Mutating a minibinder against a Chloroflexota TIR domain protein

The surface this binder covers is mostly helical, with a hydrophobic patch in the middle, acidic and basic side chains around it, and a loop along one edge. It belongs to a Toll/interleukin-1 receptor (TIR) domain-containing protein from Chloroflexota, and the binder is a helical minibinder of 68 residues. Every structure here is modelled, and every verdict on binding is a prediction drawn from those models rather than a measurement.

Target sequence: MQNQSRKDDTTQFASIEQKRIALRRALYEKPHDPNLLKARDELISKEALQAAAQKGIFISYSRCDELFAFELAIRLNDYGIQTWLDSIHVREQQDWYEEVTRALNRAGLMLAVFSPEALEDRDVTNEWARFMASGKLLIPIIHRACDLKGLNSWIAPIDFTRRLDIGIQQLRLMLEVDAEV

Starting binder: MSEELREYLARNGEANPEFDRAFRRYQEAKTRRERFRAKRELFRLYKEAGEENKRYYRALLRYFRERR

Structure prediction before any mutation:
Amino acid sequence: MQNQSRKDDTTQFASIEQKRIALRRALYEKPHDPNLLKARDELISKEALQAAAQKGIFISYSRCDELFAFELAIRLNDYGIQTWLDSIHVREQQDWYEEVTRALNRAGLMLAVFSPEALEDRDVTNEWARFMASGKLLIPIIHRACDLKGLNSWIAPIDFTRRLDIGIQQLRLMLEVDAEV
Amino acid sequence: MSEELREYLARNGEANPEFDRAFRRYQEAKTRRERFRAKRELFRLYKEAGEENKRYYRALLRYFRERR
């Protein structure tokens, strides 16, 4: 195969962030284009993911997924991975609301908990869309099997439908690649 | 506590009454505020727990997650 296809637009952008934004826009218009999907996969690196995670990790979930999201948070904590765990629907507590809002605004990475119920929750899915629209990274976490057509995330979903431990190991490997000291 | 749950947990670590009470408050919460407070307390207790208690808590959470 000739190497000329690798000189396509994705490798010539000024910065990785600008390339990511341009690719996300192009994938919005052509979500199944194999060249765009390959360019997306090649652009995301562990360093970029770790940098996003260092800004903060936010777990977004619908009410139906709350216990799973809690279990996810404590298991990540066991590996030293701190997360903010909350949903868009928890806004009744004044002294806590500002803390959560600041955490969401600072976060660079969102773990979005996917389920049939979550995909039908407009407040939750709007939160996910706004997070990605700001140029931040989102990992779909598949708690229960659901229709992924139209999924517009940067990173391929992680399957948690069978065993939580397997999904945790995948997340750990993605997030724990150490920078050299 | 059901016999099934008791047998399940007996394979997994050491019980902690403070966590059991916080988990009951979480399950029985009638408002979002009560549920959130219980959830934050569960997380705090988990972080402060020794490994035997953590194994028990993980088993308890897994049991209820799998019955949903």
């Amino acid at each position: 195969m000739q190497n000329q296809s690798r000189k396509d637009d994705t490798t010539q952008f000024a910065s990785i962030e600008q390339k990511r934004i341009a690719l996300r826009r192009a994938l919005y218009e052509k979500p199944h284009d194999p060249n765009l999907l390959k360019a997306r996969d090649e652009l995301i690196s562990k360093e970029a993911l770790q940098a996003a995670a260092q800004k903060g990790i936010f777990i977004s979930y619908s009410r139906c997924d709350e216990l799973f999201a809690f279990e996810l948070a404590i298991r990540l904590n066991d590996y030293g991975i701190q997360t903010w765990l909350d949903s868009i629907h928890v806004r009744e507590q004044q002294d806590w609301y500002e803390e959560v809002t600041r955490a969401l605004n600072r976060a660079g990475l969102m773990l979005a908990v996917f389920s049939p119920e979550a995909l039908e929750d407009r407040d939750v899915t709007n939160e996910w869309a706004r997070f990605m629209a700001s140029g931040k990274l989102l990992i779909p976490i598949i708690h229960r099997a659901c229709d992924l057509k139209g999924l517009n995330s940067w990173i391929a979903p992680i399957d948690f439908t069978r065993r939580l431990d397997i999904g945790i190991q995948q997340l750990r490997l993605m997030l724990e690649v150490d920078a050299e000291v | 506590m059901s016999e099934e749950l008791r047998e399940y947990l007996a394979r997994n670590g050491e019980a902690n009454p403070e966590f059991d009470r916080a988990f009951r408050r979480y399950q029985e919460a009638k408002t979002r505020r009560e549920r959130f407070r219980a959830k934050r307390e569960l997380f705090r207790l988990y972080k402060e727990a020794g490994e035997e208690n953590k194994r028990y808590y993980r088993a308890l959470l897994r049991y209820f997650r799998e019955r949903r």

At the start, the binder's third helix runs across the target's F70 and I74, its fourth helix lies by the target's E71 and R75, and its second reaches the target's E66 and L67. Each mutant is made from the running best and compared with it. Mutations always refer to binder positions.

Mutant 1. R40K is predicted to strengthen binding and becomes the running best. The arginine, in the third helix, forms a salt bridge with the target's E99, whereas the lysine has no steady partner. Elsewhere, binder R33 picks up the target's W96, and binder R65 stops packing against the target's E71. These changes don't readily explain the gain.

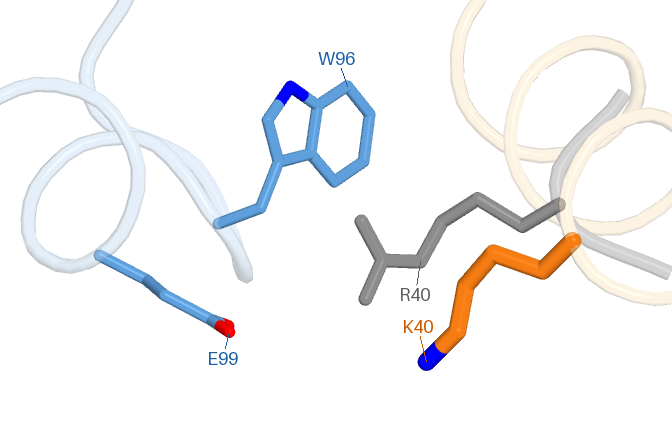
R40K near the target's W96 and E99, with the old side chain in gray, the new one in orange and target residues in blue. Only one of the repeated predictions is pictured each time, with dashes for its possible hydrogen bonds; the discussion ignores those that don't recur across predictions.

Mutant 2. L61I outperforms in silico and is carried forward along with R40K. In the fourth helix, leucine rests only on the target's F70, while isoleucine reaches L67 and E71 as well. Binder R65 also gains the target's L67, though binder R33 lets go of W96. Isoleucine is just as hydrophobic but branches closer to the backbone, a shape that probably fits this patch better.

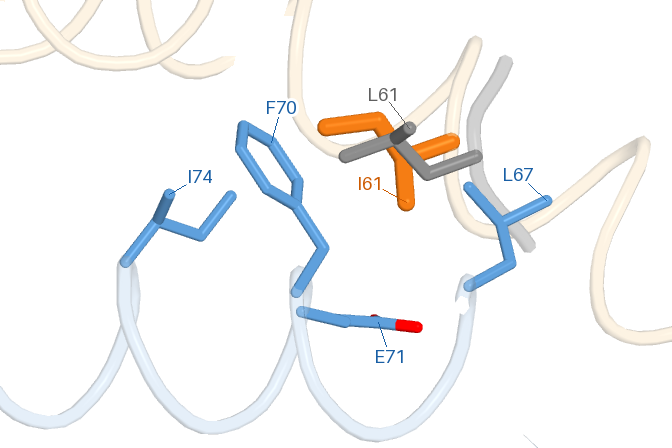
L61I with the target's L67, F70, E71 and I74.

Mutant 3. Y46H is predicted to weaken binding sharply. This third-helix tyrosine lies against the target's I74 and D78 and hydrogen-bonds to D78. Histidine keeps only the I74 contact, presumably because it is too short to place a donor where the tyrosine hydroxyl sits.

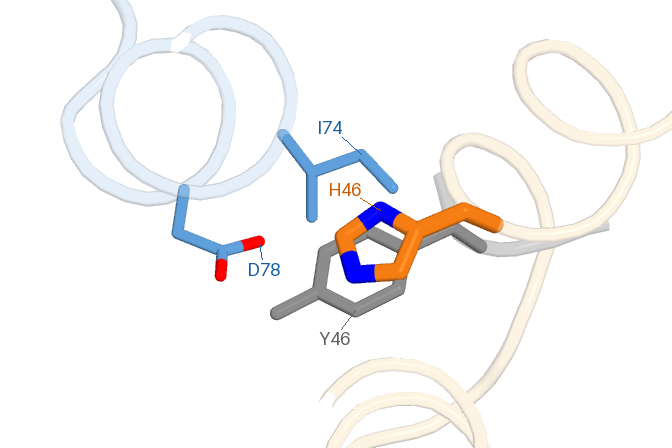
Y46H with the target's I74 and D78.

Mutant 4. E7R leaves predicted binding about the same, so it is not kept. Position 7 is in the first helix, and neither residue makes steady contact with the target. Binder R32 gains a contact with the target's V90, but reversing a charge this far from the interface seems to matter little.

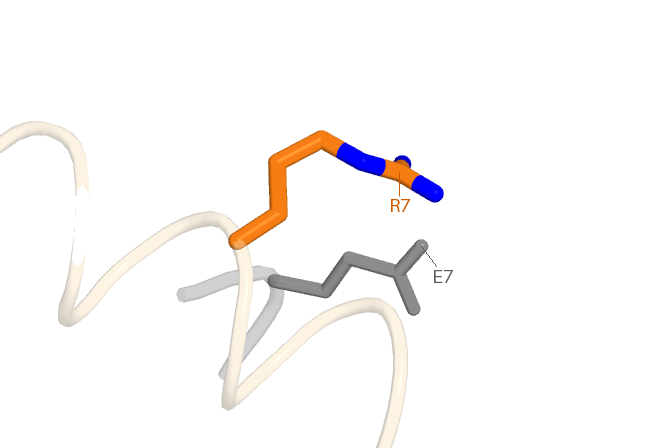
R7 replacing E7 (E7R), with no target residue close enough to draw.

Mutant 5. R35L underperforms in silico. The arginine, in the third helix, both packs against the target's E66 and forms a salt bridge with it. Leucine retains the packing but cannot pair with the charge. Binder Y26 also loses its hydrogen bond to E66, and binder F36 comes off the target's D86, so the cost may extend beyond the salt bridge.

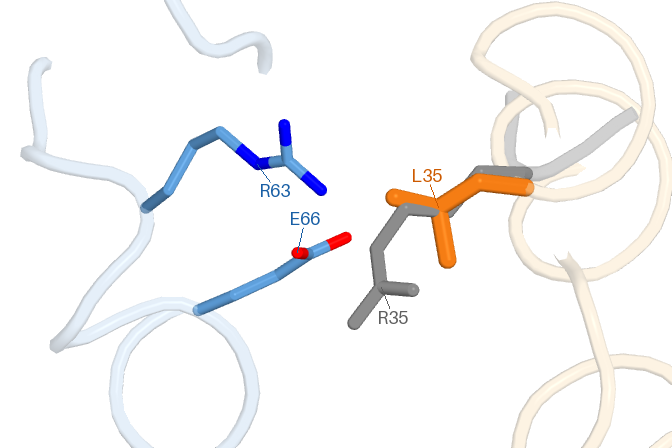
R35L with the target's R63 and E66.

Mutant 6. With K54L, binding is predicted to weaken greatly. The lysine, in the fourth helix, forms a salt bridge with the target's D78, which leucine cannot do. The mutant has no reliable modelled pose, so its contacts can't be read, but the missing charge pair is a plausible cause.

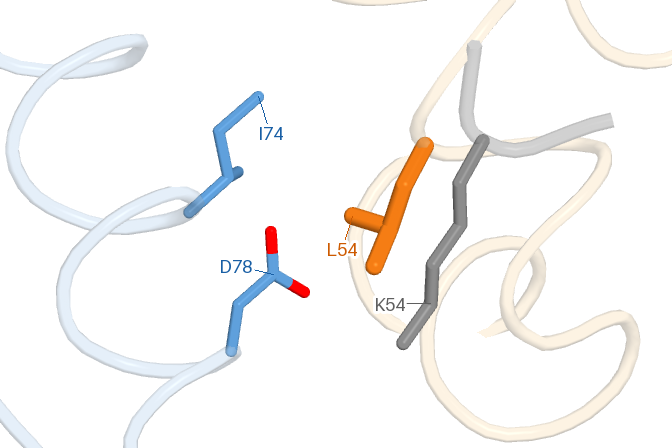
K54L laid onto the earlier design's pose, with the target's I74 and D78.

Mutant 7. R35I is predicted to weaken binding. Isoleucine only grazes the target's E66, where arginine packs and pairs charges. Binder F36 again loses the target's D86, and binder R32 moves away from both a salt bridge with the target's E92 and the like-charged R63. With two hydrophobic replacements falling short, the likely lesson is that E66 favors a positive partner at position 35.

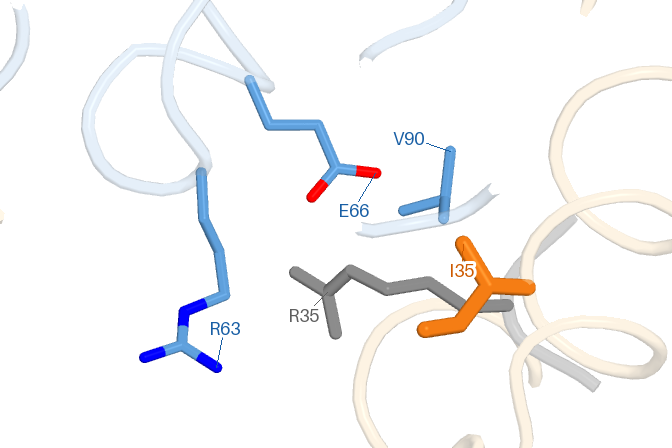
R35I with the target's R63, E66 and V90.

Mutant 8. K54H underperforms badly in silico. The salt bridge to the target's D78 is again at stake, and again the model cannot settle on a pose. Histidine is polar, but it is shorter than lysine and mostly neutral at physiological pH. Taken with K54L, this suggests that the position needs both reach and positive charge.

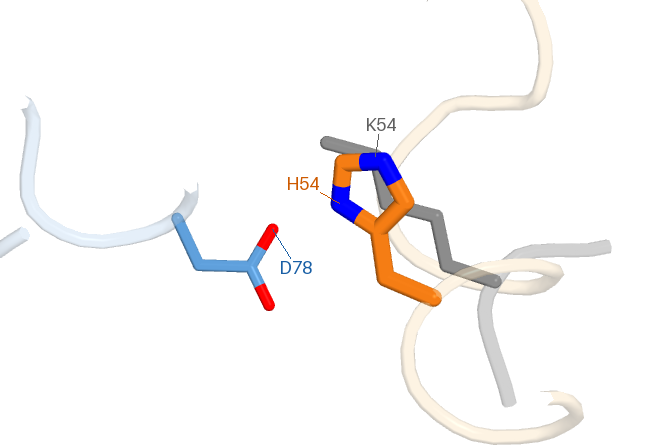
K54H laid onto the earlier design's pose, with the target's D78.

Mutant 9. F36H makes little difference in silico and is set aside. In the running best, this third-helix phenylalanine touches the target's D86, V90 and W96. Histidine stays on W96, hydrogen-bonds to D86 and leaves V90, which binder R32 now contacts. The new polar bond may roughly repay the lost packing.

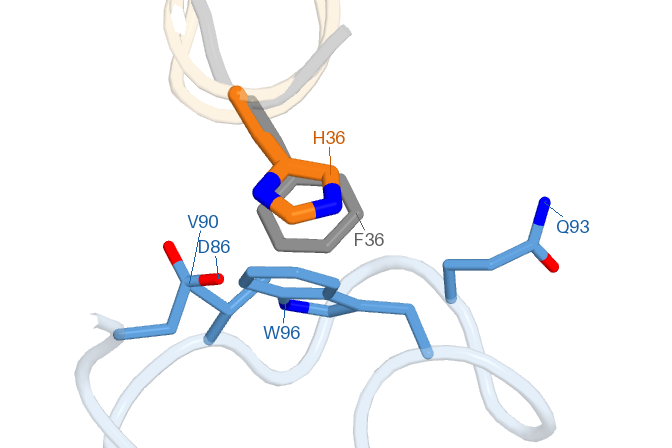
F36H with the target's D86, V90, Q93 and W96.

Mutant 10. Y26K brings a large predicted weakening of binding. From the second helix, tyrosine hydrogen-bonds to the target's E66 and packs against E66 and L67. Lysine offers only a salt bridge to E66. Binder K39 also stops packing on E66, and binder R32 trades its salt bridge with the target's E92 for contact with V90. An extra charge pair apparently cannot replace the ring and hydroxyl, perhaps because E66 already has two positive partners.

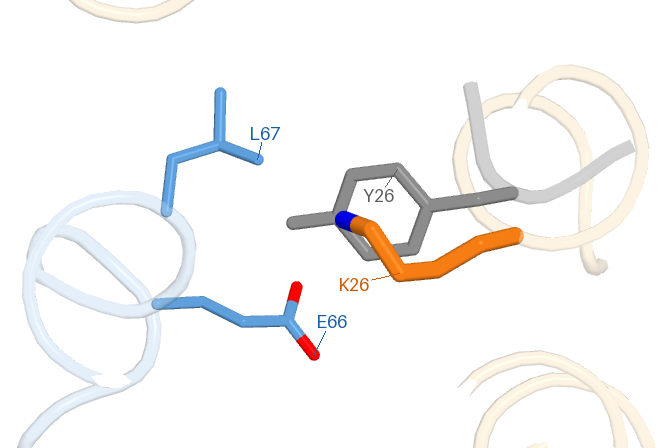
Y26K with the target's E66 and L67.

Mutant 11. L42Y underperforms by a wide margin in silico. The leucine sits in the third helix, against the target's F70. No dependable pose emerges with tyrosine, so the reason is uncertain, but a larger, hydroxyl-bearing ring may not fit this hydrophobic spot.

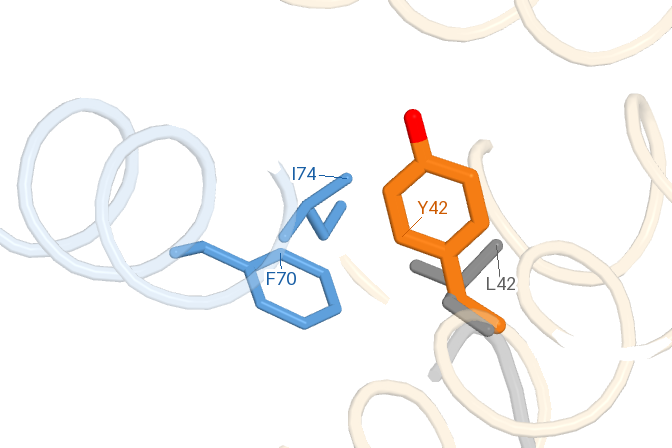
L42Y with the target's F70 and I74.

Mutant 12. R62D is predicted to weaken binding. In the fourth helix, arginine just brushes the target's E71. Aspartate gains a salt bridge with the target's R75 but puts a negative charge beside E71. Farther off, binder R32 loses its salt bridge to the target's E92, and binder F36 loses the target's D86. The repulsion and these losses may together outweigh the new pair.

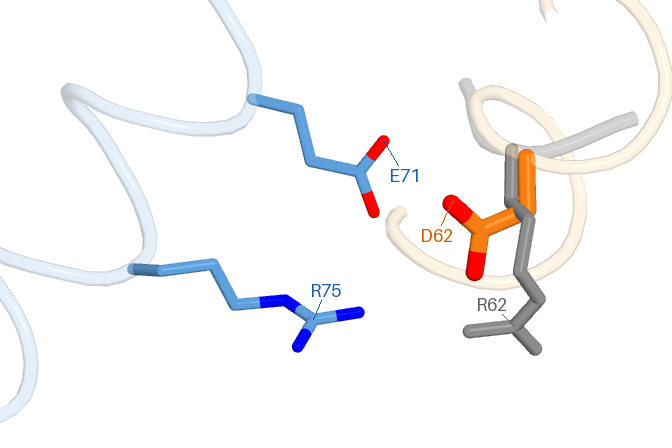
R62D with the target's E71 and R75.

Mutant 13. K39R performs about level with the running best in silico and is not adopted. The lysine, in the third helix, hydrogen-bonds to the target's Y61, packs on E66 and forms salt bridges with E66 and D86. Arginine does all of this, adds packing on the target's F70 and L85, and hydrogen-bonds to the L85 backbone. The extra contacts bring no clear predicted benefit.

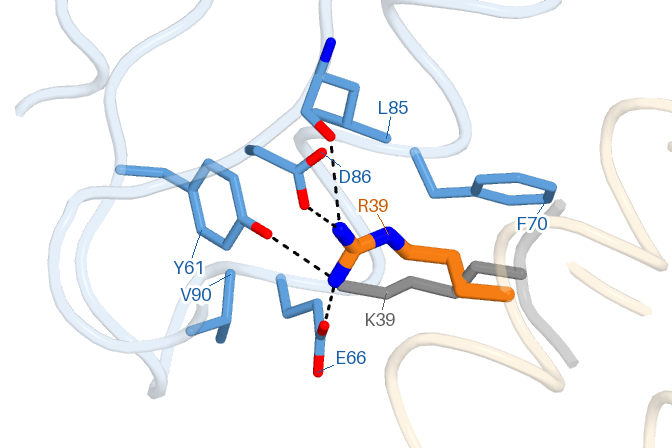
K39R with the target's Y61, E66, F70, L85, D86 and V90.

Mutant 14. K39L is predicted to strengthen binding greatly, and it joins R40K/L61I in the running best. Leucine gives up the hydrogen bond to the target's Y61 and both salt bridges, and packs against the target's E66, F70 and S87. Its neighbors shift too. Binder R32 leaves the target's E92 and R63 for W96, binder F36 moves from W96 to S87, and binder R35 packs against R63. Arginine also reaches F70 without any gain, so that contact alone is an unlikely explanation. More probably, burying a charge here costs lysine and arginine much of what their polar bonds earn, while leucine fills the space without that penalty.

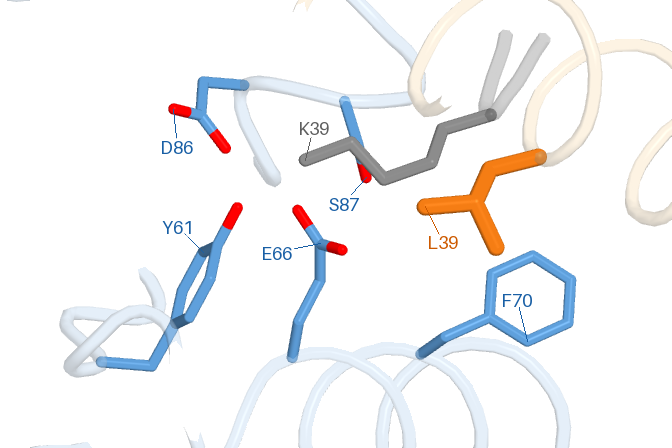
K39L with the target's Y61, E66, F70, D86 and S87.

Mutant 15. F64Y has no appreciable effect on predicted binding and is not kept. Either ring, at this fourth-helix position, only skims the target's L67, and the added hydroxyl finds no partner on the target.

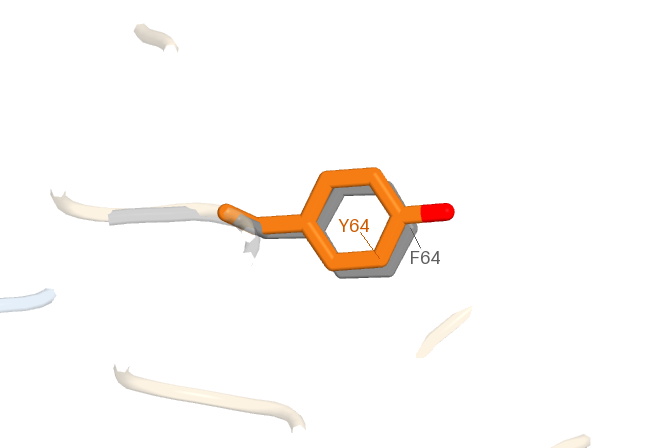
F64Y, with no target residue near enough to show.

Mutant 16. For R33L, predicted binding holds roughly steady, and the arginine stays. Both side chains pack against the target's E92 from the third helix, so the charge seems dispensable. Binder K40, which in the running best packs on the target's S87 and hydrogen-bonds to its backbone, loses both contacts at no evident cost.

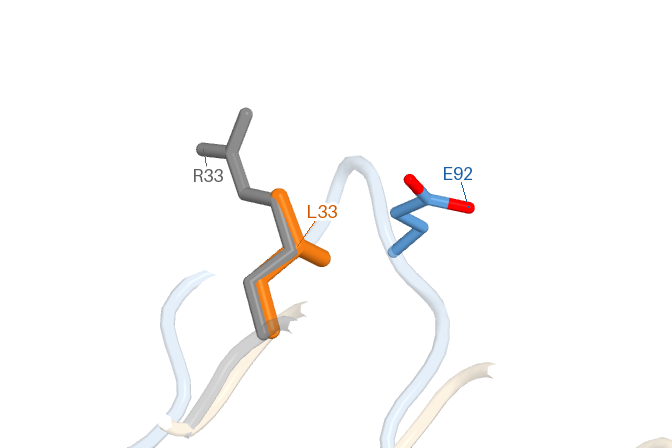
R33L with the target's E92.

Mutant 17. R58Q comes out about even in silico, so the running best stands. This fourth-helix arginine forms a salt bridge with the target's D78 but also lies against the like-charged R75. Glutamine keeps the R75 packing and drops both the attraction and the repulsion, which may cancel out.

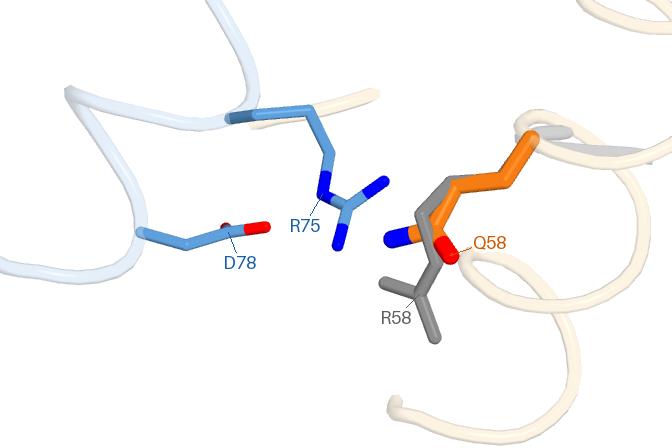
R58Q with the target's R75 and D78.

Mutant 18. K47R leaves predicted binding essentially unchanged and is not carried forward. Lysine and arginine alike make only glancing contact with the target's N77 from the third helix, so the swap preserves the charge and adds no interaction.

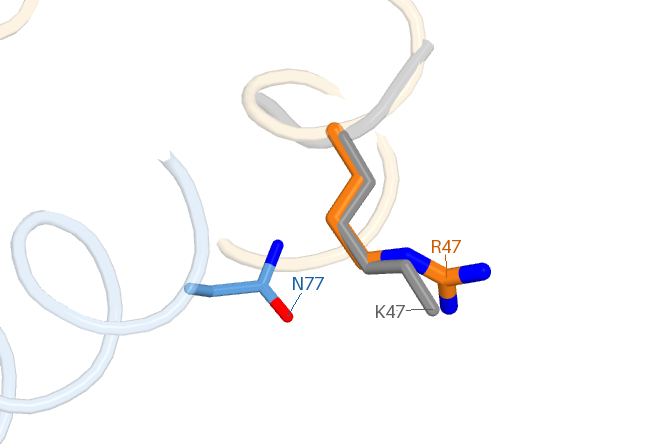
K47R with the target's N77.

The best design overall is mutant 14, K39L/R40K/L61I. It far outperforms the starting binder in silico, and its interface is modelled with confidence.

Final binder: MSEELREYLARNGEANPEFDRAFRRYQEAKTRRERFRALKELFRLYKEAGEENKRYYRALIRYFRERR

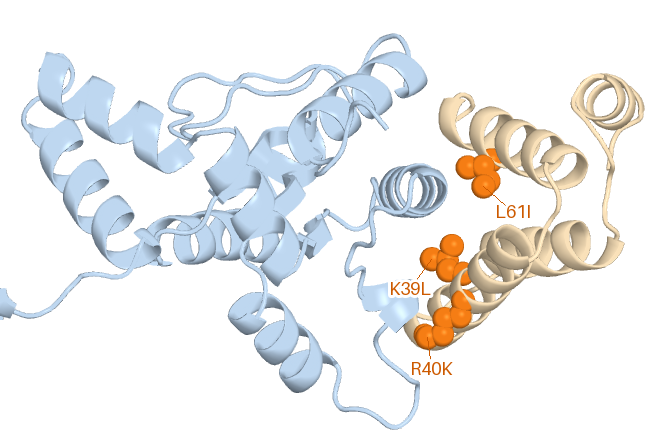
The whole final complex, with the target in pale blue, the binder in pale orange and the side chains that differ from the start as orange spheres.

So what does this target want? Around its F70, the predictions favor aliphatic binder side chains: leucine at 39 rather than a positive residue, leucine at 42 rather than tyrosine, and isoleucine at 61. Binder F43 also covers the target's F70, I74 and I88, though it is never varied.

On either side of that patch, the predictions favor specific polar partners. For the target's D78, these are binder Y46, with its long reach and hydroxyl, and binder K54, with its charge. For the target's E66, they are the ring and hydroxyl of binder Y26 and the charge of binder R35. Lysine is preferred to arginine at binder position 40, for unclear reasons, while positions 7, 33, 36, 47, 58 and 64 tolerate the one substitution each receives.

The predictions argue against shortening or neutralizing binder Y46, K54 or R35, against trading Y26 for lysine, and against an acid at binder position 62 beside the target's E71. They also suggest judging each salt bridge by its surroundings: those from binder positions 35 and 54 appear worth keeping, while position 39, next to the hydrophobic patch, does better with nonpolar packing.